# Fitting a nanobody to a phage major tail protein

A lone arginine stands out on one face of the phage major tail protein, a long, positively charged side chain beside a patch of valine, isoleucine and alanine. That face is our target, and the binder is a 125-residue nanobody. Every structure and binding outcome here is a computed prediction, not a measurement.

Target sequence: MAEERSEITPATAIKVTPTSGTVEKGKTTTLTVSFEPESATDKTFRAVSADPSTGTIAVKDMVITVTGVKAGKVSIPVISGNGQFATVAEVTVTEAGAAG

Starting nanobody: QVQLQESGGGLVQPGGSLRLSCAASGFTSGNAFMSWVRQAPGEGREWVSYIFIETGSTWYADSVKGRFTIARDNVKNTLYLLMDSLKSDDTAVYYCARLDLKPGKTIRYNEADVWGQGTQVTVSS

Folding the sequences together gives this model.
Amino acid sequence: MAEERSEITPATAIKVTPTSGTVEKGKTTTLTVSFEPESATDKTFRAVSADPSTGTIAVKDMVITVTGVKAGKVSIPVISGNGQFATVAEVTVTEAGAAG
Amino acid sequence: QVQLQESGGGLVQPGGSLRLSCAASGFTSGNAFMSWVRQAPGEGREWVSYIFIETGSTWYADSVKGRFTIARDNVKNTLYLLMDSLKSDDTAVYYCARLDLKPGKTIRYNEADVWGQGTQVTVSS
């Protein structure tokens, strides 16, 4: 009689790369979420913009797209799907260049 | 420095409701989550919910989603956990906690910077 066992590789960390970045108002930049170890079984996560009036986010797969709204700094907290780990990245939204 | 104190626990029948409160002393603004974490008898801690201080965004464990609501009163510096449709599996000591976030650092739910002392919830069948 065979015994079946589930192999679960628990994550020890959640990371966002880059940990800081910039984006021009009206433009987008991306952040990439990853887990340690890479073999971790559960790689689900959720993210929020700390201030959507400064920068908004959209999530697809392991990528967070940040859209600049207003010049300033905004934090993007990221939480593993099981709630056990969290981290944050910071994005600075810059004004468009001076234009005559 | 923030200090946290829970209240509102008690004995309730299955299907019942309770509201837990977590009074915070000092400012709770910043790049941080407030959270509820529970510990059933003989078990490890289990994450229940987060609220992100700056936006009020909320997150729930699958086991409580749709039944529990985390909320915050910024004027009173009080965190709430509204618990509906309680089940015997919800019996635990409930703790509130604050998790400060820092870029480039992983924070674990059980490594919060500040913890309350806990309040007992008992759902008797």
């Amino acid at each position: 009689m065979a015994e079946e066992r589930s192999e679960i590789t628990p994550a020890t960390a959640i990371k966002v790369t880059p940990t800081s970045g910039t984006v021009e108002k009206g433009k987008t930049t991306t952040l990439t979420v990853s887990f340690e170890p890479e073999s971790a079984t559960d790689k689900t996560f959720r993210a929020v913009s700390a201030d959507p009036s400064t920068g908004t986010i959209a999530v697809k797969d392991m990528v967070i797209t940040v859209t600049g709204v207003k010049a300033g700094k905004v934090s993007i907290p990221v939480i593993s799907g099981n709630g056990q780990f969290a981290t944050v990245a910071e994005v600075t939204v810059t004004e468009a260049g001076a234009a005559g | 420095q923030v200090q946290l104190q829970e209240s509102g626990g008690g004995l309730v029948q299955p299907g019942g409701s309770l509201r837990l409160s977590c009074a915070a002393s000092g400012f709770t603004s910043g790049n941080a989550f407030m959270s509820w974490v529970r510990q059933a008898p003989g078990e490890g801690r289990e994450w229940v919910s987060y609220i992100f201080i700056e936006t009020g965004s909320t997150w729930y464990a699958d086991s409580v989603k749709g039944r529990f609501t985390i909320a915050r009163d910024n004027v009173k510096n009080t965190l709430y956990l509204l618990m509906d449709s309680l089940k015997s599996d919800d019996t635990a000591v409930y703790y509130c906690a604050r998790l400060d976030l820092k870029p480039g650092k992983t924070i674990r739910y059980n490594e919060a910077d500040v913890w309350g002392q806990g309040t007992q919830v008992t759902v008797s069948s």

Numbering runs sequentially along each chain, without an antibody scheme. Residues marked "target" belong to the tail protein, and all others to the nanobody.

Two of the nanobody's loops make most of the starting contacts. CDR2 lies across target R46, V48, A50 and I79, while CDR3 runs along target Q84 to V88. Each mutant is built on and compared with the current lead, the best design so far, beginning with the starting nanobody.

## W59T and P103Y

W59 in CDR2 rests on target R46, V48 and I79, and P103 in CDR3 touches target V88. What do you predict W59T with P103Y does to target engagement?

Result: Predicted engagement is weaker.

Y103 gains hydrogen bonds to target S75 and E90, but T59 reaches only target R46. Losing tryptophan's broad hydrophobic cover may outweigh the gain, though neither mutation is tested alone.

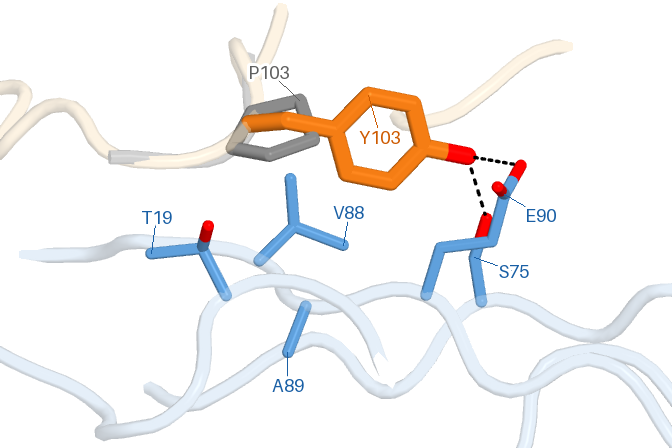
P103Y near target T19, S75, V88, A89 and E90, with the old side chain gray, the new one orange and target residues blue. In every panel, a dashed line is a polar contact in that particular model; the description keeps to bonds found in a majority of the models.

## T55S and W59E

T55 in CDR2 touches target A50, while W59 spans target R46, V48 and I79. Does T55S with W59E reduce binding?

Result: Yes, predicted binding drops.

S55 keeps its contact, and E59 forms a salt bridge with target R46. However, it leaves target V48 and I79, and Y50 loses its hydrogen bond to target G83. Charge pairing seems a poor substitute for those interactions.

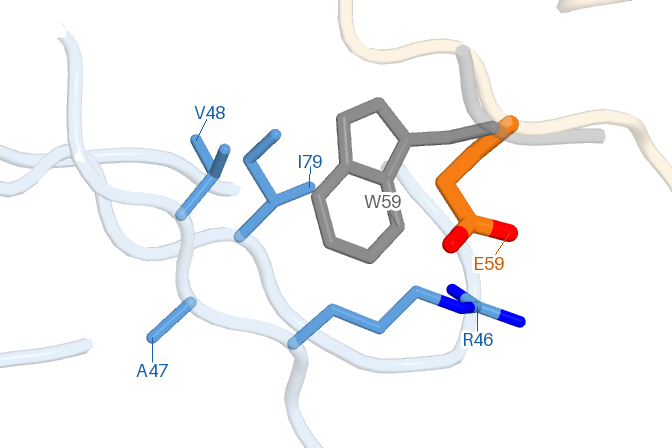
W59E beside target R46, V48 and I79.

## T55I and I107T

T55 sits against target A50, and I107 in CDR3 shares a backbone hydrogen bond with target A86. Is T55I with I107T likely to hurt the interaction?

Result: No, it is predicted to help, and this mutant becomes the current lead.

I55 now meets target V48, a plausible hydrophobic match. T107 preserves the backbone bond, while R108 loses its hydrogen bond to target T12. This comparison alone cannot divide the credit between the mutations.

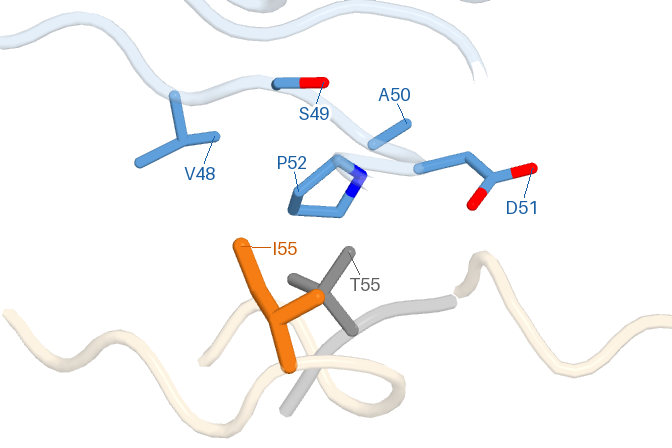
T55I beside target V48, A50 and P52.

## F52Y and R108F

F52 in CDR2 lies on target A50 and P77, and R108 in CDR3 leans on target F85. How should F52Y with R108F affect engagement?

Result: Engagement is expected to weaken.

The old contacts survive, F108 adds target Q84, and I55 adds target A50. These contacts do not explain the decline, but they show that touching more of the target need not improve a design.

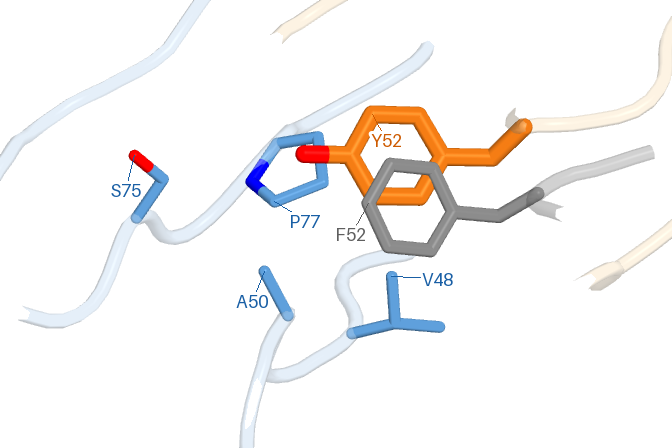
F52Y among target V48, A50, S75 and P77.

## I55V

I55 presses against target V48. Does shortening it with I55V reduce binding?

Result: No, modelled binding holds about level. The current lead keeps I55.

V55 touches target A50 instead, F33 in CDR1 picks up target P77, and R108 regains its bond to target T12. Either branched hydrophobic residue appears to suit this spot.

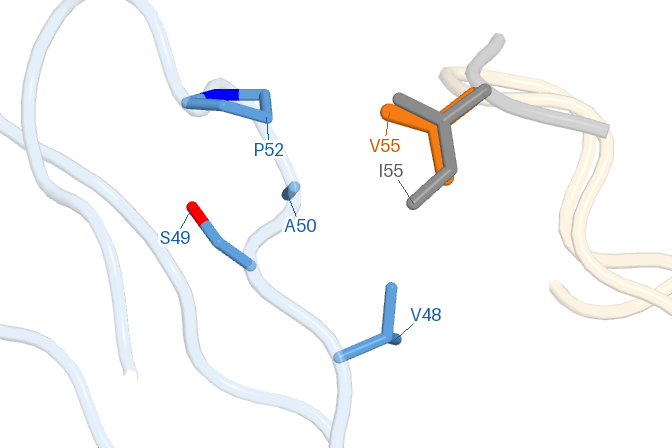
I55V beside target V48, S49, A50 and P52.

## T58I and G104R

T58 in CDR2 has no lasting target contact, and G104 in CDR3 only grazes target T19, T87 and V88. Would you expect T58I with G104R to hurt the interaction?

Result: Yes, the predicted interaction is far weaker.

I58 still finds no steady partner, while R104 settles against target T19. Glycine may allow a loop shape that arginine resists, but the contacts reveal no clear cause, and T58I could contribute.

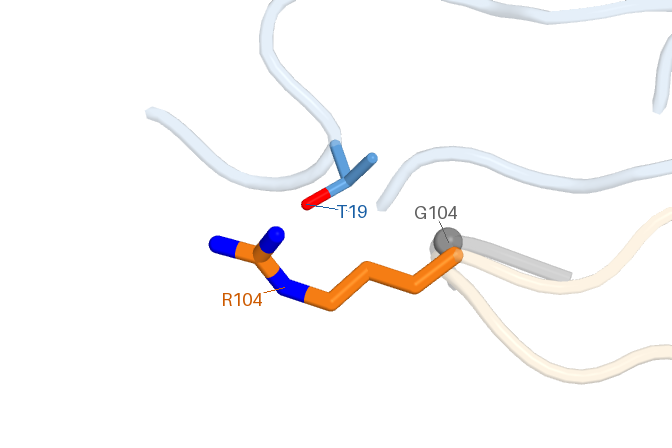
G104R next to target T19.

## F52I and T107W

F52 covers target A50 and P77, and T107 pairs with the backbone of target A86. What is your prediction for engagement after F52I and T107W?

Result: Computed engagement falls sharply.

W107 keeps the backbone bond and spreads over target Q84, F85 and A86, while I52 shifts to target I79. Meanwhile W47, Y50 and W59 lose packing against target N82, G83 and R46, respectively. The bulky tryptophan may unsettle the surrounding interface, although F52I could share the blame.

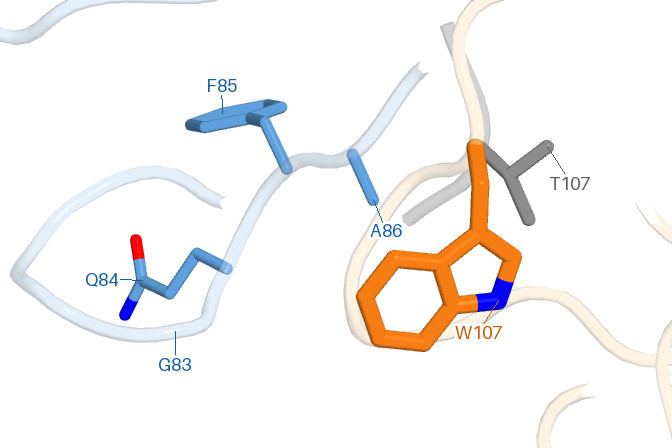
T107W alongside target G83, Q84, F85 and A86.

## Y50R

Y50 in CDR2 nestles against target I79 and G83 and hydrogen-bonds to the latter's backbone. Does Y50R reduce binding?

Result: Yes, predicted binding is greatly reduced.

R50 still makes the hydrogen bond, but the packing is gone. A flexible, charged side chain probably cannot replace a flat ring on this nonpolar surface.

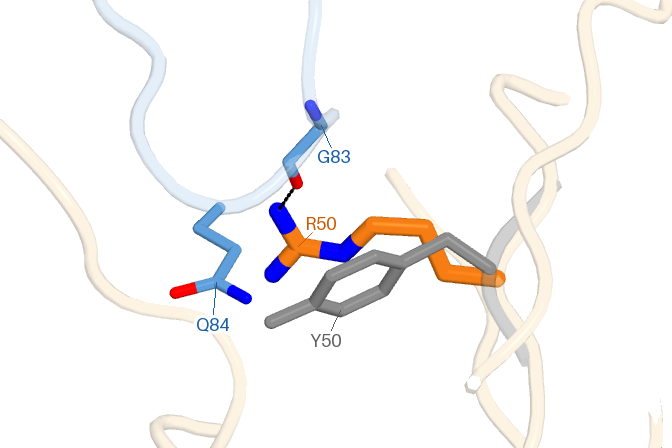
Y50R near target G83 and Q84, with the old binder laid onto the new pose.

## T107I

T107 meets target A86 through a backbone hydrogen bond. Is restoring the starting residue with T107I likely to hurt?

Result: Yes, it weakens the modelled interaction.

The backbone bond remains and P103 adds target T19, so lost contacts are not the explanation. Still, this reversal isolates a benefit of threonine, whose hydroxyl may suit a partly exposed position.

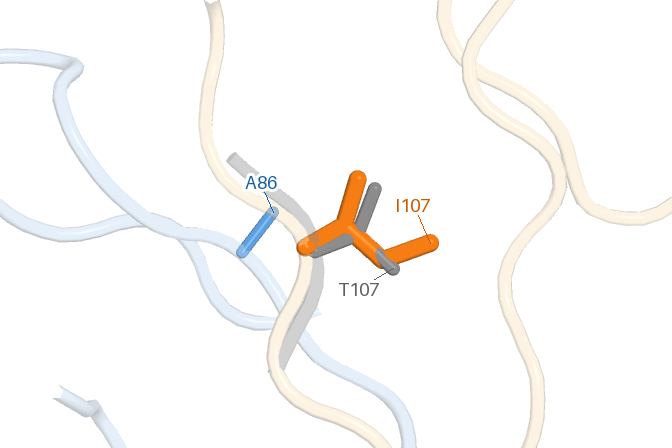
T107I opposite target A86.

## Y50F

Y50 touches target I79 and G83, with a hydrogen bond to that glycine's backbone. What happens to engagement when Y50F removes the hydroxyl?

Result: Predicted engagement declines.

F50 retains the packing but loses the bond. Together with Y50R, this suggests that both parts of tyrosine matter, since the ring alone falls short and the bond without the ring fares much worse.

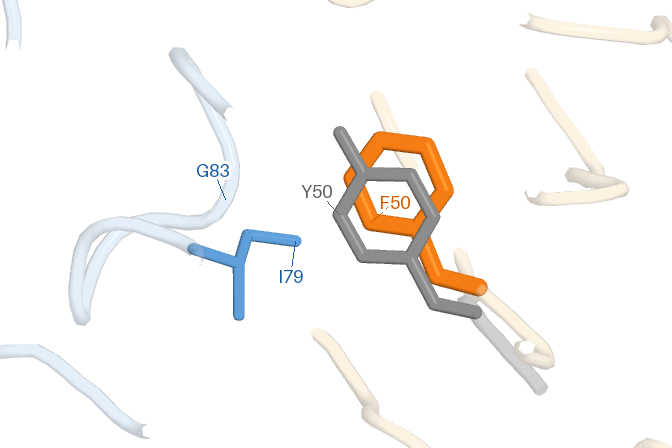
Y50F against target I79 and G83.

## W59Y

W59 stretches over target R46, V48 and I79. Does W59Y reduce binding?

Result: No, binding is predicted to stay about the same. W59 remains in the current lead.

Y59 gives up target V48 but still reaches target R46 and I79. An aromatic ring that reaches the isoleucine may be enough, something neither threonine nor glutamate offers.

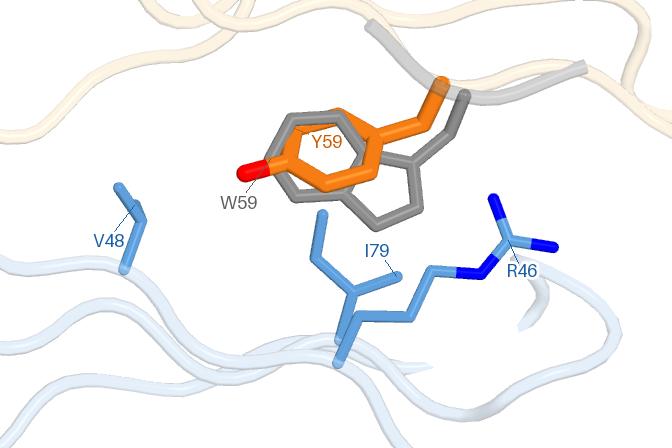
W59Y over target R46, V48 and I79.

## K105Q

K105 in CDR3 uses its backbone to hydrogen-bond to target T87. Could K105Q hurt the interaction?

Result: Yes, the computed interaction suffers badly.

That bond persists, L101 gains target T87, and G104 gains a backbone bond to target V88. Yet P103 comes off target V88, and T106 off target F85. The loop seems to settle differently, so a side chain can matter even when its residue binds through the backbone.

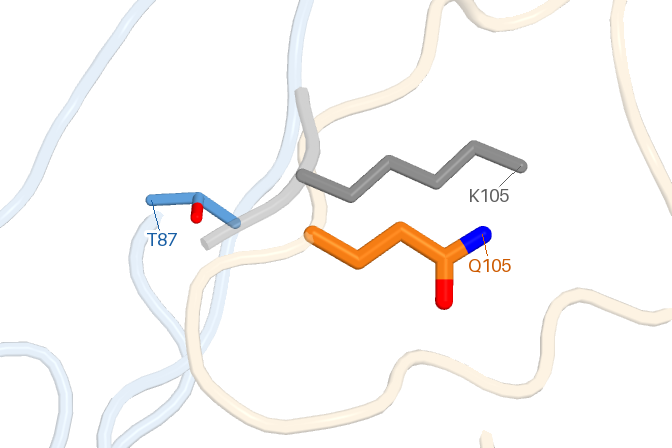
K105Q next to target T87.

## S29F

S29 in CDR1 makes no consistent contact with the target. What consequence do you predict for engagement with S29F?

Result: Predicted engagement is stronger, and S29F joins the current lead.

F29 has no regular partner on the target either, and F52 loses touch with target P77. An indirect effect on loop shape is possible, but the contacts leave the gain unexplained.

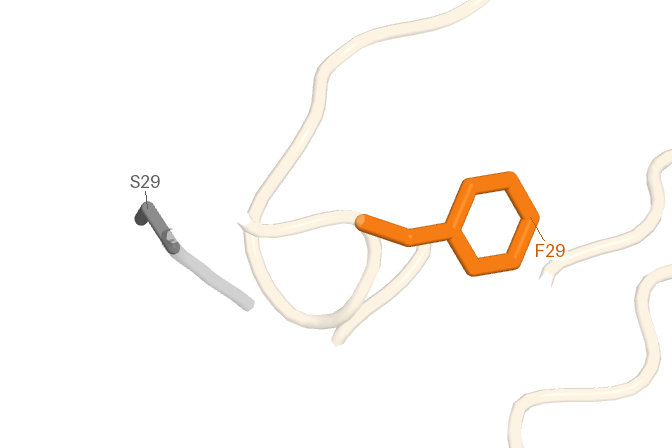
S29F with the old binder laid onto the new pose and no target residue close enough to draw.

## I55V alongside F29

I55 still rests on target V48. Does I55V reduce binding now that F29 is present?

Result: No, predicted binding is roughly unchanged, and I55 stays.

V55 again moves to target A50, while S57 picks up target V48, perhaps compensating for the shorter side chain.

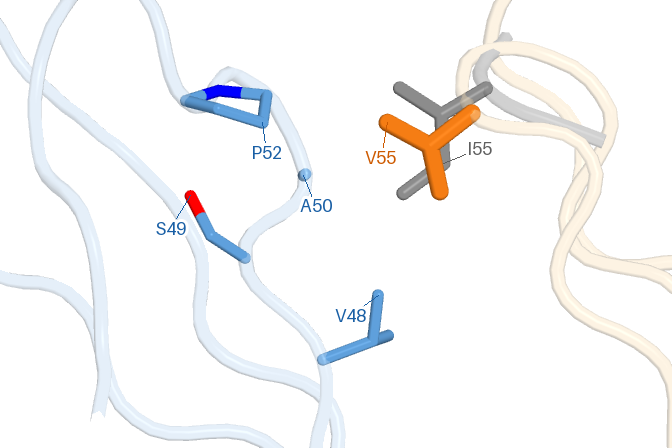
I55V near target V48, S49, A50 and P52.

## R108M

R108 lies against target F85. Is R108M likely to harm the interaction?

Result: No, the interaction is expected to stay much the same. The current lead retains R108.

M108 touches the same ring. Methionine resembles arginine's long hydrocarbon stem, which suggests that packing matters more here than charge.

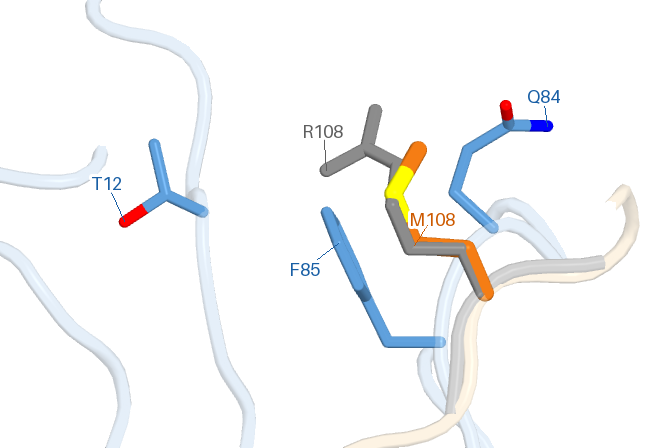
R108M beside target T12, Q84 and F85.

## I55T and W59Y

I55 contacts target V48, and W59 covers target R46, V48 and I79. How do you expect engagement to respond to I55T with W59Y?

Result: Modelled engagement weakens.

T55 sits on target A50 and Y59 on target R46 and I79, so neither covers target V48. Since W59Y alone is tolerated in an earlier lead, the cost plausibly comes from I55T or from both positions leaving that valine together.

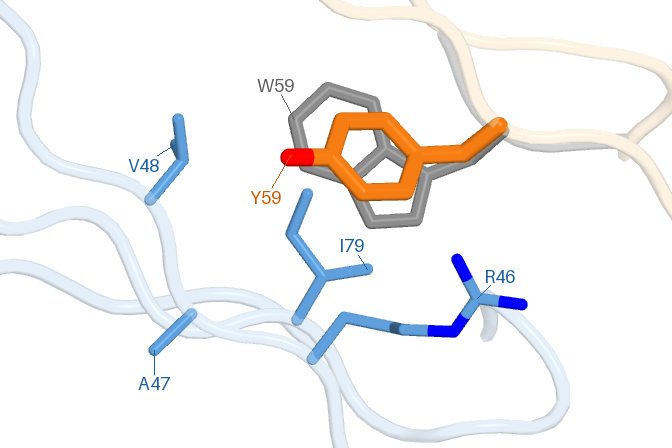
W59Y near target R46, A47, V48 and I79.

## I55V and Y109M

I55 touches target V48, while Y109 in CDR3 lies against target Q84 and pairs with its backbone. Does I55V with Y109M reduce binding?

Result: Yes, predicted binding drops steeply.

V55 shifts to target A50 as before. M109 loses the backbone bond and only brushes target Q84. Because I55V alone changes little, Y109M is the likely cause, perhaps because the ring holds this end of the loop in place.

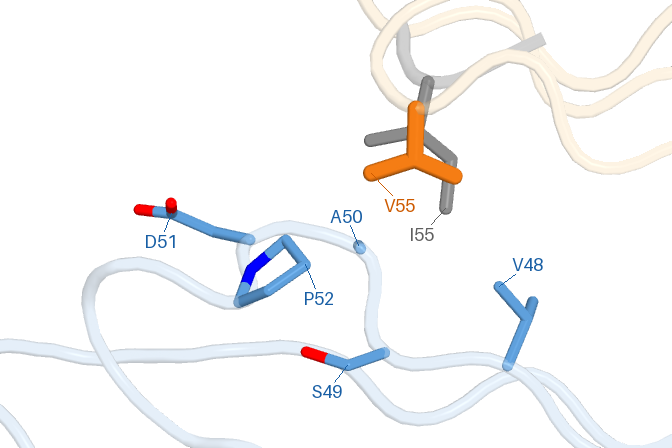
I55V along target V48 through P52.

## T107S

T107 is linked to target A86, backbone to backbone. Would T107S be likely to hurt the interaction?

Result: Yes, it is predicted to hurt.

S107 keeps the link, so the contacts offer no explanation. Serine lacks threonine's branching, which favors an extended backbone, and isoleucine lacks its hydroxyl. This position may benefit from having both.

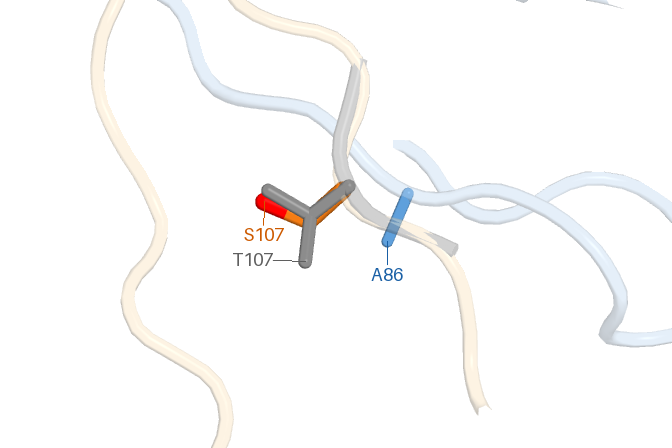
T107S opposite target A86.

## F52L

In the current lead, F52 touches only target A50. What do you predict F52L does to engagement?

Result: Computed engagement strengthens, and this mutant becomes the current lead.

L52 keeps the same contact. Leucine may fit the small alanine more comfortably than a rigid ring does. Isoleucine branches differently, but it appears here only alongside T107W, so its own effect is unknown.

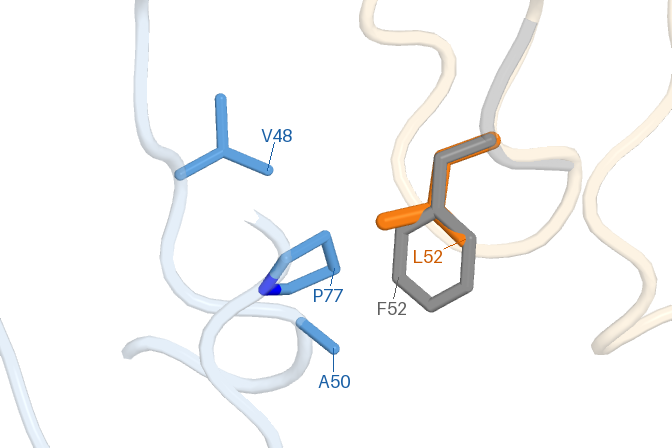
F52L among target V48, A50 and P77.

## S29F, F52L, T55I and I107T together

The best design overall carries these four mutations. Its predicted binding is far better than the starting nanobody's, and its interface is modelled with confidence.

Final sequence: QVQLQESGGGLVQPGGSLRLSCAASGFTFGNAFMSWVRQAPGEGREWVSYILIEIGSTWYADSVKGRFTIARDNVKNTLYLLMDSLKSDDTAVYYCARLDLKPGKTTRYNEADVWGQGTQVTVSS

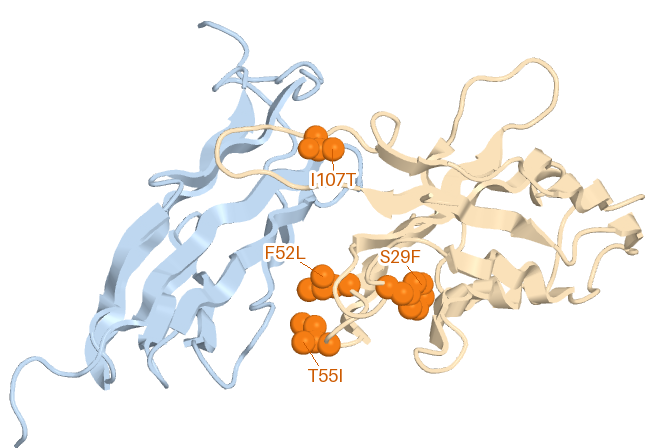
The final complex, with the target pale blue, the binder pale orange and the side chains changed by S29F, F52L, T55I and I107T as orange spheres.

## What this target wants

The predictions favor hydrophobic cover over target V48, A50 and I79. That means tryptophan or tyrosine at binder position 59, which also meets target R46, isoleucine or valine at 55, and leucine at 52. Y50 supplies both a ring and a hydrogen bond to target G83, with F33 and framework W47 packing nearby. F29 is favored too, despite having no steady target contact.

Along the target's strand, the predictions favor backbone hydrogen bonds from K105, T107 and Y109, supported by packing from L101, P103 and T106. Side chains matter here as well: lysine at 105, threonine at 107 and tyrosine at 109 fare best among those tried. Position 108 accepts arginine or methionine against target F85.

The same predictions argue against removing the ring or hydroxyl of Y50, replacing T107, or withdrawing both 55 and 59 from target V48. With less certainty, because the evidence comes from paired mutations, they also discourage a small or charged residue at 59 and a large one at 104.